# Fitting a minibinder to an RNA ligase domain

Let's begin with a phenylalanine. It sits on a strand of our target, an RNA ligase domain-containing protein from Myxococcota, and it is the only aromatic residue at the site. Facing it is a minibinder of 63 residues.

Here is the target: MSAKYPRSFHLPWSPGGTSDDKRMADVSGLLGVEIVITEKCDGSNLTYTRKSVFSRSHAGPPAHPSFDLAKATHASIAHLLSEGISLFCEYCYAVHSIEYEALPGYSLVFGVRDDARGLFWEWDMVVAQAKDLGLPTVPVLFRGSVESERELEALTSALAREPSAFGGPREGVVARVAGEFPDAMFQRCLAKWVRRGHVQTDEHWMHQEIRPQRLAAGPAGRPPP

And here is the starting design: KRRIIIVPLGPNRFLIFVFDLETDSVDRGRLYRTGDDFKLIFPDGEIKNFDADELIRYLRSQL

Predicted starting complex, target first:
């Protein structure tokens, strides 16, 4: 049975967040193991399964017309998704807070879950799944290990302050264990860094005229049908 | 005891970190490649220029 993407915590030094956001108290789950640091992309959280598309709430398919391309994408990939797999994407059709210059597509894969076992796949399998579906992943900015909180802080903060891989400013980064991890370890194995003053997307962009994000020209930037 | 992490930002741009694990400190720089030449720029504005062999020797000397 599919479930919504778990709540991620902020790294302790993340500049952003509100009083309602949680911070990772102990970063030791990210030290001394292989990690991947990816760009945190500014869009909407979507889940693709063989049977359906789910919004962030996991209540059902999103109704707003800006998600019509997500429903079209789902129709094109559903038969390629195994039963019991949840594919997590950042859906970036509508401009939320950041206007990108050149997205590689509107559905950017950032995770895969084995729903029956409650396991998040290792990163290499996430990449392979995205490739088989013809979808890009979120940008990988670093893969390796850090031995101390100071190393993690320096690395995540510096990467998050670089421009987006797609042009424009960067919302932040996500650090996660490169290997698989169970649901119970999610908040120990994954944390985010978000820029100061980044506006949460649900309330602001839906009350305004929807503007599509710009796609890259050429083969790497062509959206899947 | 020190560790160096080099992170690509693009084909010709890198971040370099030198971590000193005993003092819990970090030095960082931006490395720019032009052809076979490299320019390392520190936060204080100091600039070092290298060819590839010189860069390797410099990085080893920081360990």

Our phenylalanine is F142. Nearby, a target helix offers nonpolar A154, L155, A158 and L159, with charged R150 and E151 at one end and E162 in a loop beyond the other. Throughout, residues numbered above 100 are the target's, and the rest are the binder's.

Each trial makes replacements in the best design so far, the incumbent. All structures and binding effects are computed estimates, which only experiments could confirm.

## Trial 1: R3F+F17L+D24L

The predicted effect of R3F+F17L+D24L on binding is strongly negative. In the incumbent, R3 on strand 1 forms a salt bridge with E151, F17 on strand 2 covers A154, L155 and A158, and D24 on strand 3 rests against R150. The variant cannot be placed reliably, so we can only infer that losing the charges, the ring or both is costly.

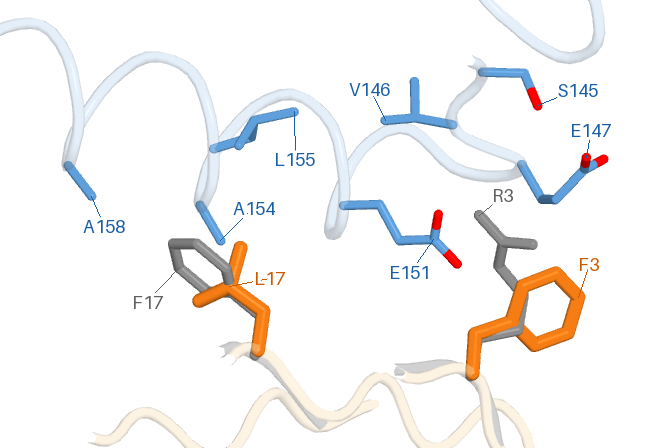
R3F+F17L laid onto the incumbent's pose near E151, L155 and A158, with old side chains gray, new ones orange and target residues blue. Each close-up shows one of several predicted models, with close polar atoms joined by dashes; the text counts only contacts that most of the models share.

## Trial 2: I6V+P8R+R28I

The I6V+P8R+R28I variant's predicted binding outperforms the incumbent's. Neither V6 nor R8 on strand 1 engages the target steadily, and position 28 on strand 3 only grazes A158, before and after. Binder V26 even loses its contact with A154. The contacts don't explain this gain, but all three replacements carry forward.

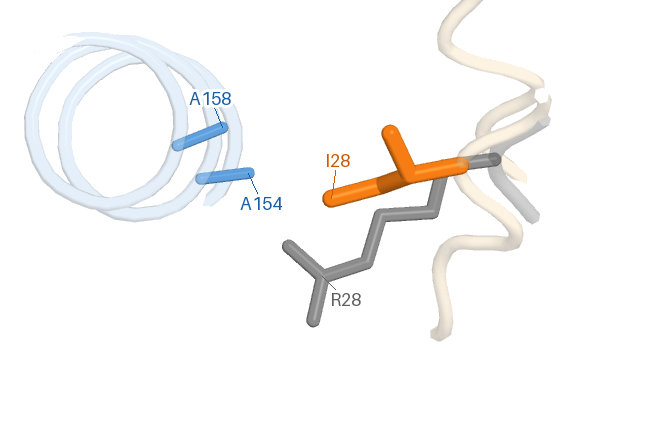
R28I beside target A154 and A158.

## Trial 3: L9K+R30K

Basically, L9K+R30K pushes predicted binding sharply downward. L9 on strand 1 leans against E162, while R30 on strand 3 forms a salt bridge with it. You might expect lysines to suit a glutamate, yet no dependable binding position emerges. Perhaps leucine's shape or arginine's broad charged tip matters more than charge alone.

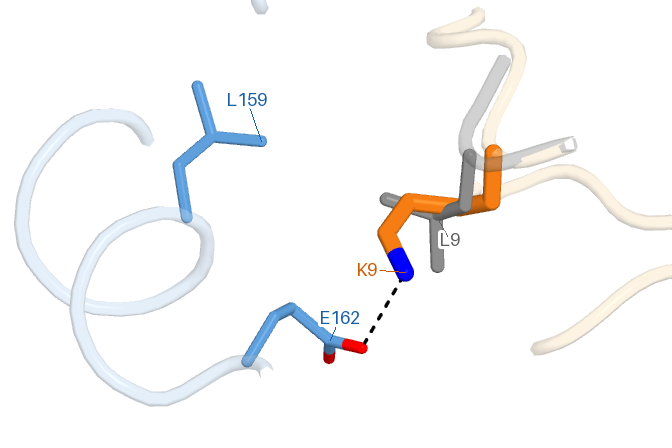
L9K with target L159 and E162.

## Trial 4: F17Y+I28T

The computed effect of F17Y+I28T on binding is heavily negative. Each replacement brings a hydroxyl toward the nonpolar helix face around A158. Burying a hydroxyl without a partner is generally expensive, which may be the trouble, though the variant's placement is uncertain.

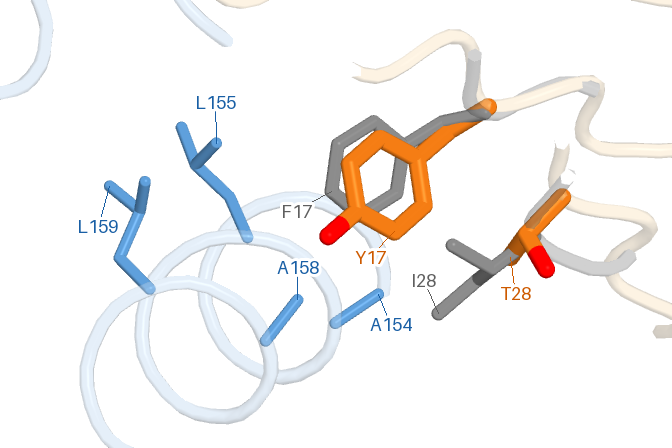
F17Y+I28T with target A154, L155, A158 and L159.

## Trial 5: F19M+R30F

The F19M+R30F variant's modelled binding falls far short of the incumbent's. F19 on strand 2 lays its ring against E151 and A154. We trade that ring for a flexible chain and also give up R30's pairing with E162. The complex is unresolved, and either loss could be responsible.

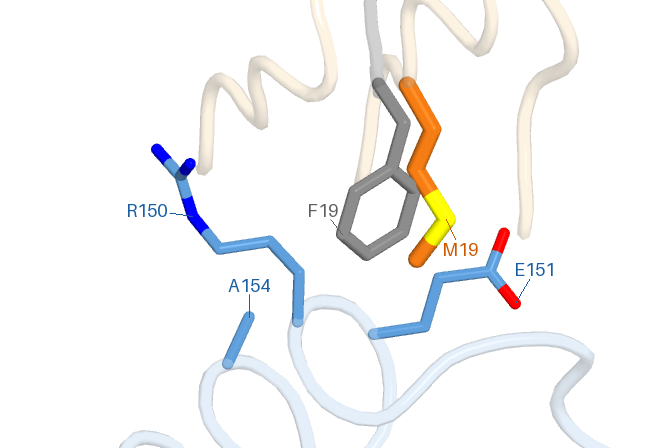
F19M near target R150, E151 and A154.

## Trial 6: L9W+F19Y

Put simply, L9W+F19Y drives expected binding steeply downward. Tryptophan adds bulk where L9 meets E162, and tyrosine adds a hydroxyl to the ring lying on E151 and A154. Crowding is plausible, but we have no trustworthy structure to check it against.

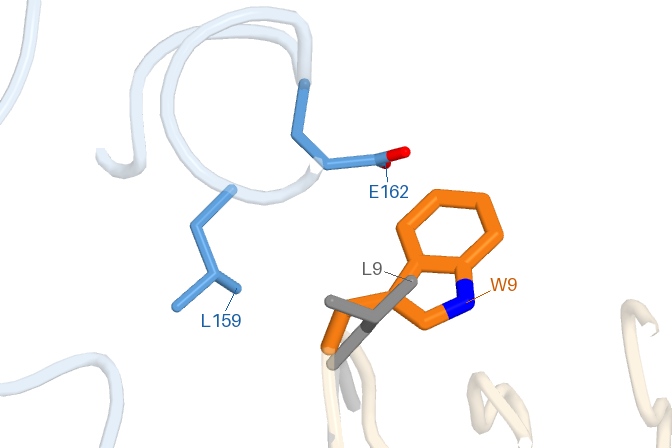
L9W laid onto the incumbent's pose, with target L159 and E162.

## Trial 7: V7A+F17V

The effect of V7A+F17V on binding is predicted to be strongly negative. V7 on strand 1 touches our phenylalanine, F142, while F17 covers the helix. Shrinking both may leave too little nonpolar surface in contact. The new arrangement is unclear, and we cannot divide the blame.

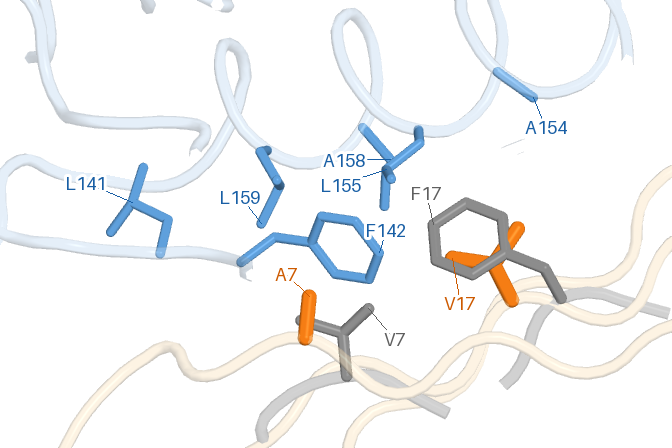
V7A+F17V with target F142, A154, L155, A158 and L159.

## Trial 8: R3Y+F19R+R30T

The R3Y+F19R+R30T variant's computed binding badly underperforms the incumbent's. Gone are the arginines that pair with E151 and E162, along with the ring over A154. The new arginine at 19 apparently cannot compensate, and the variant finds no convincing seat.

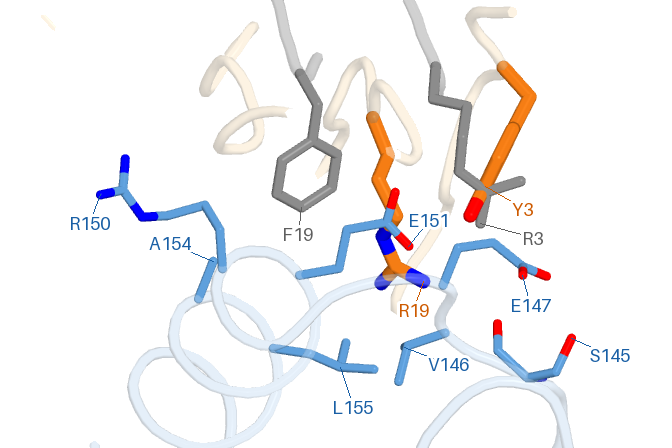
R3Y+F19R laid onto the incumbent's pose, near target E147, R150, E151 and A154.

## Trial 9: L9F+F19I+D24T

In essence, L9F+F19I+D24T sends predicted binding far downward. In this incumbent, D24 holds R150 through a salt bridge and a backbone hydrogen bond, and threonine cannot supply that charge. The replacements at 9 and 19 stay hydrophobic but change shape. With the new contacts unknown, any of the three might contribute.

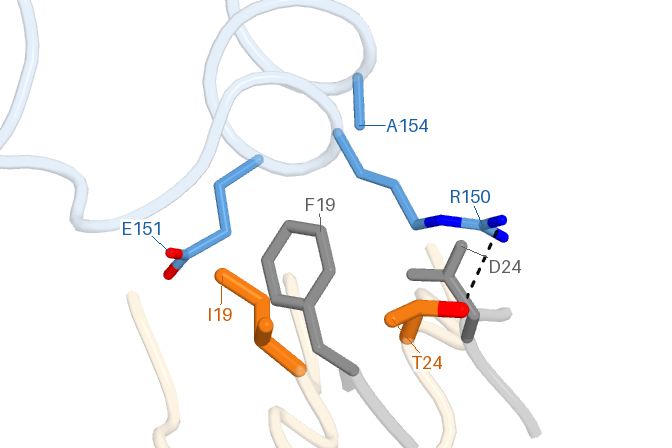
F19I+D24T beside target R150, E151 and A154.

## Trial 10: R3E+I28Y

The modelled effect of R3E+I28Y on binding is severely negative. R3 lies against E147 and E151, so a glutamate here would face acids like itself. Repulsion is a reasonable guess, although tyrosine also adds bulk near A158, and the geometry is too uncertain to decide.

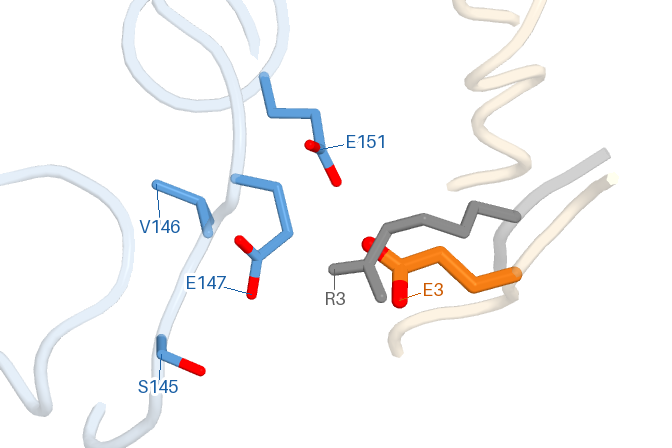
R3E with target S145, V146, E147 and E151.

## Trial 11: R3L+F17W+D24E

The R3L+F17W+D24E variant's expected binding trails the incumbent's by a wide margin. Leucine cannot keep the salt bridge to E151, tryptophan needs more room on the helix, and glutamate lengthens the acid that meets R150. No reliable complex emerges to tell us which matters most.

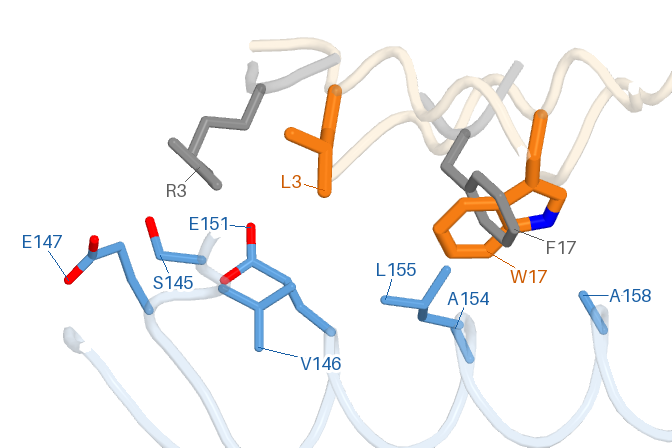
R3L+F17W near target E147, E151, L155 and A158.

## Trial 12: R8K+L9M

Basically, R8K+L9M pushes computed binding a long way downward. Here we can inspect the new contacts. K8 brushes L141, where R8 has no steady partner, and M9 keeps the contact with E162 while reaching L159. That looks harmless, so the contacts leave this loss unexplained.

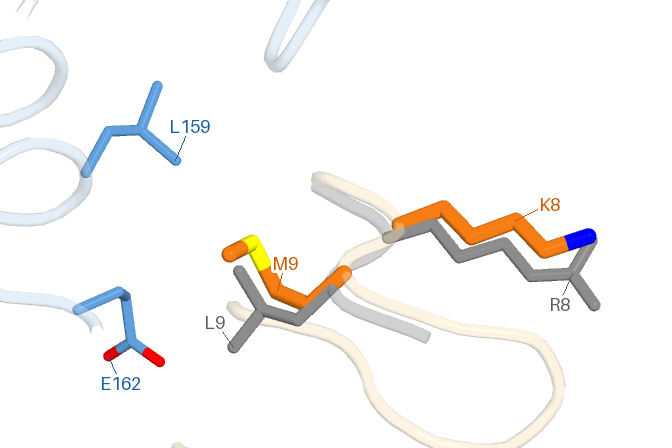
R8K+L9M with target L159 and E162.

## Trial 13: I5Y+V7A

The predicted effect of I5Y+V7A on binding is strongly positive. On strand 1, I5 touches only F142. Tyrosine keeps that contact, extends to V146, E151 and L155, and hydrogen bonds to E151 and the backbone of E147. This spot seems to suit a ring with a polar tip. A7, meanwhile, meets both F142 and L159.

Elsewhere, R8 gains a backbone-to-backbone hydrogen bond with L141, and F19 reaches L155. R3 keeps its salt bridge but no longer nestles against E151, and F17 leaves A154. Perhaps alanine lets the strand settle closer, but V7A also features in trial 7's loss, and neither replacement is tested alone. Both carry forward into the new incumbent.

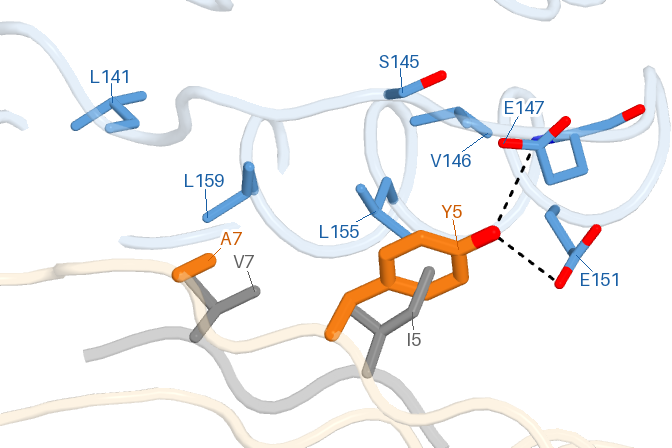
I5Y+V7A with target L141, V146, E147, E151, L155 and L159.

## Trial 14: Y5N+F17V

The Y5N+F17V variant's predicted binding greatly underperforms the incumbent's. Asparagine still touches F142 and hydrogen bonds to E151, but loses V146, E147 and L155. Valine only skims L155, where F17 covers L155 and A158. R3 gains contacts, but F19 shifts from A154 and L155 to R150, and D24 loses its salt bridge. Together, the rings at 5 and 17 probably fill space that these smaller residues cannot.

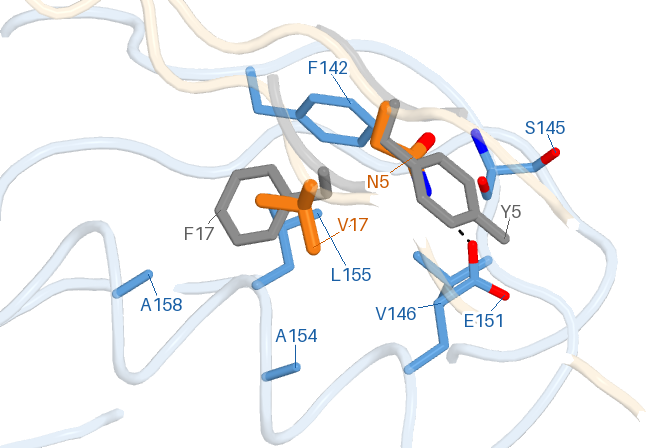
Y5N+F17V with target F142, V146, E151, L155 and A158.

## Trial 15: L9R+F17Y+R30Y

In short, L9R+F17Y+R30Y drives modelled binding sharply downward. E162 loses its partner R30, and an arginine at 9 does not rescue the combination. Tyrosine at 17 again brings a hydroxyl toward nonpolar L155 and A158. These are only possible causes, since the variant's position is in doubt.

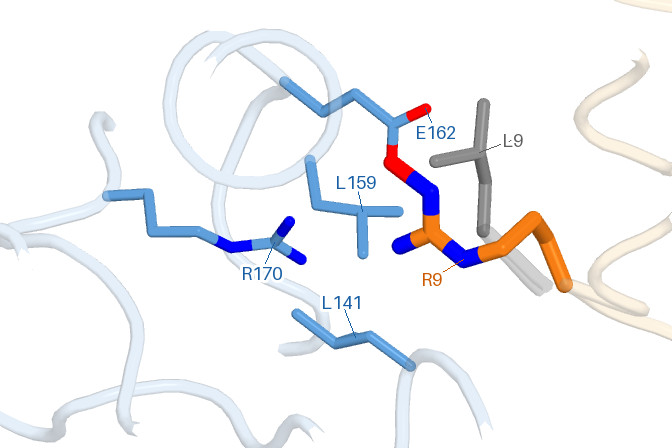
L9R among target L141, L159, E162 and R170.

## Trial 16: F19P+R30K

The expected effect of F19P+R30K on binding is deeply negative. Proline removes the ring spanning E151, A154 and L155 and, lacking a backbone NH, may disrupt strand 2. Lysine keeps the charge facing E162 but changes its geometry. We get no credible arrangement to examine.

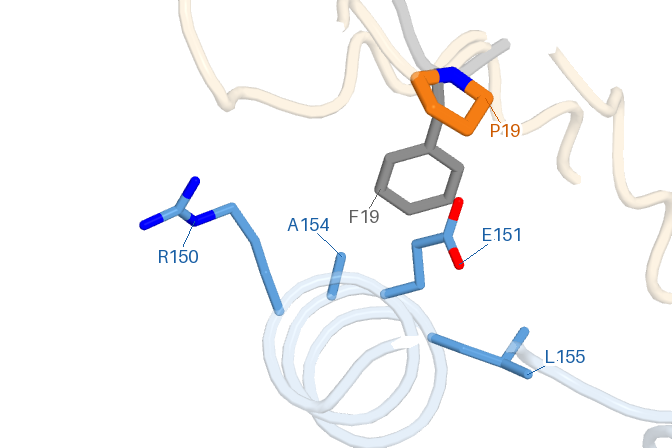
F19P beside target R150, E151, A154 and L155.

## Trial 17: A7L+L9G+D24E

The A7L+L9G+D24E variant's computed binding lags far behind the incumbent's. Leucine may overfill the space at F142 and L159, glycine removes the side chain against E162, and glutamate may overreach R150. All of this is inference, because the binder has no well-defined placement.

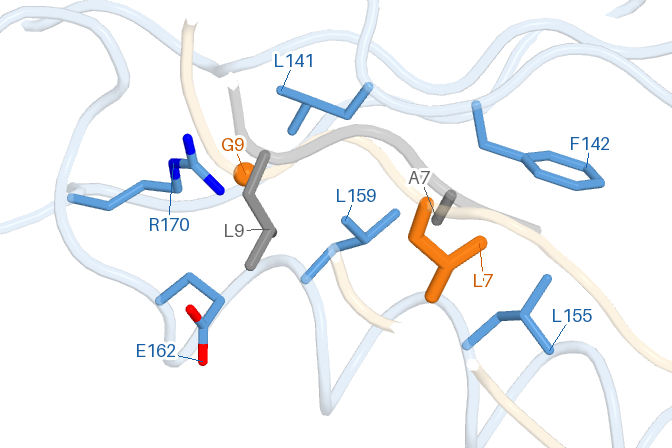
A7L+L9G with target F142, L155, L159 and E162.

## Trial 18: R8Q+G10N+R30P

Basically, R8Q+G10N+R30P pushes predicted binding steeply downward. Q8 keeps the backbone hydrogen bond with L141, and position 10 on strand 1 has no lasting contact either way. P30 loses the salt bridge to E162, which binder L15 now touches. That loss, or proline's strain on strand 3, is a likely cause, though neither is isolated.

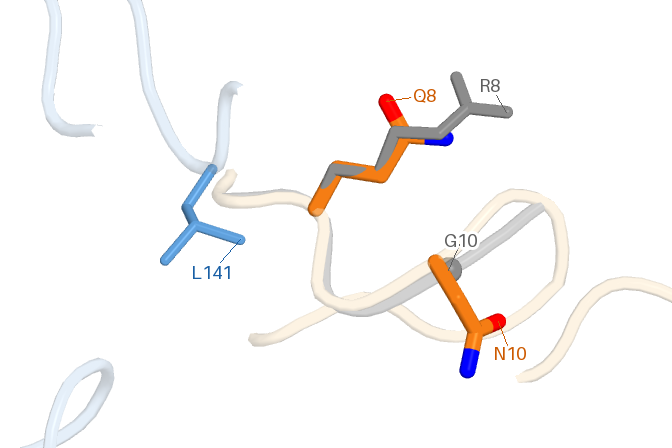
R8Q+G10N near target L141.

## What this target wants

The best design comes from trial 13. It carries I5Y+I6V+V7A+P8R+R28I, has a confidently modelled interface, and is predicted to bind far better than the start.

Here is its sequence: KRRIYVARLGPNRFLIFVFDLETDSVDIGRLYRTGDDFKLIFPDGEIKNFDADELIRYLRSQL

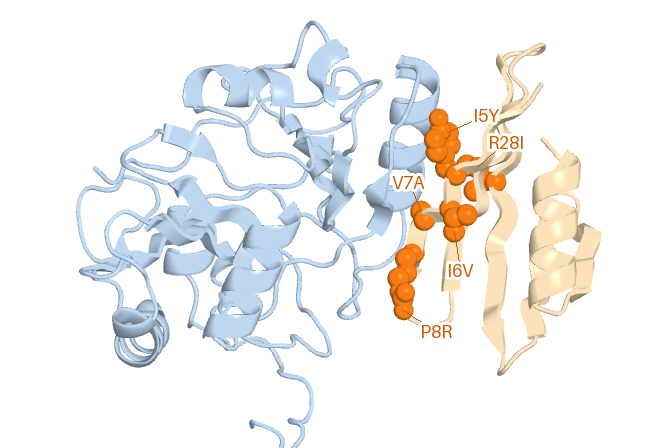
The whole final complex, with the target pale blue, the binder pale orange and side chains that differ from the start as orange spheres.

So what do we take away? Every trial combines replacements, so preferences at single positions remain inferences. At the centre, the predictions favor tyrosine at 5, lying against F142 and L155 and hydrogen bonding to E147 and E151, together with a small alanine at 7. They favor keeping phenylalanines at 17 and 19 against the helix, and leucine at 9. Position 8 meets L141 through its backbone.

Around that centre, they favor complementary charges: R3 for E151, D24 for R150 and R30 for E162. They argue against removing or reversing those charges, putting proline in the strands, and resizing or adding polarity to the rings at 17 and 19. Even lysine for arginine, or glutamate for aspartate, appears only in losing combinations. What the predictions favor is a closely fitted aromatic core, edged by salt bridges of matching reach.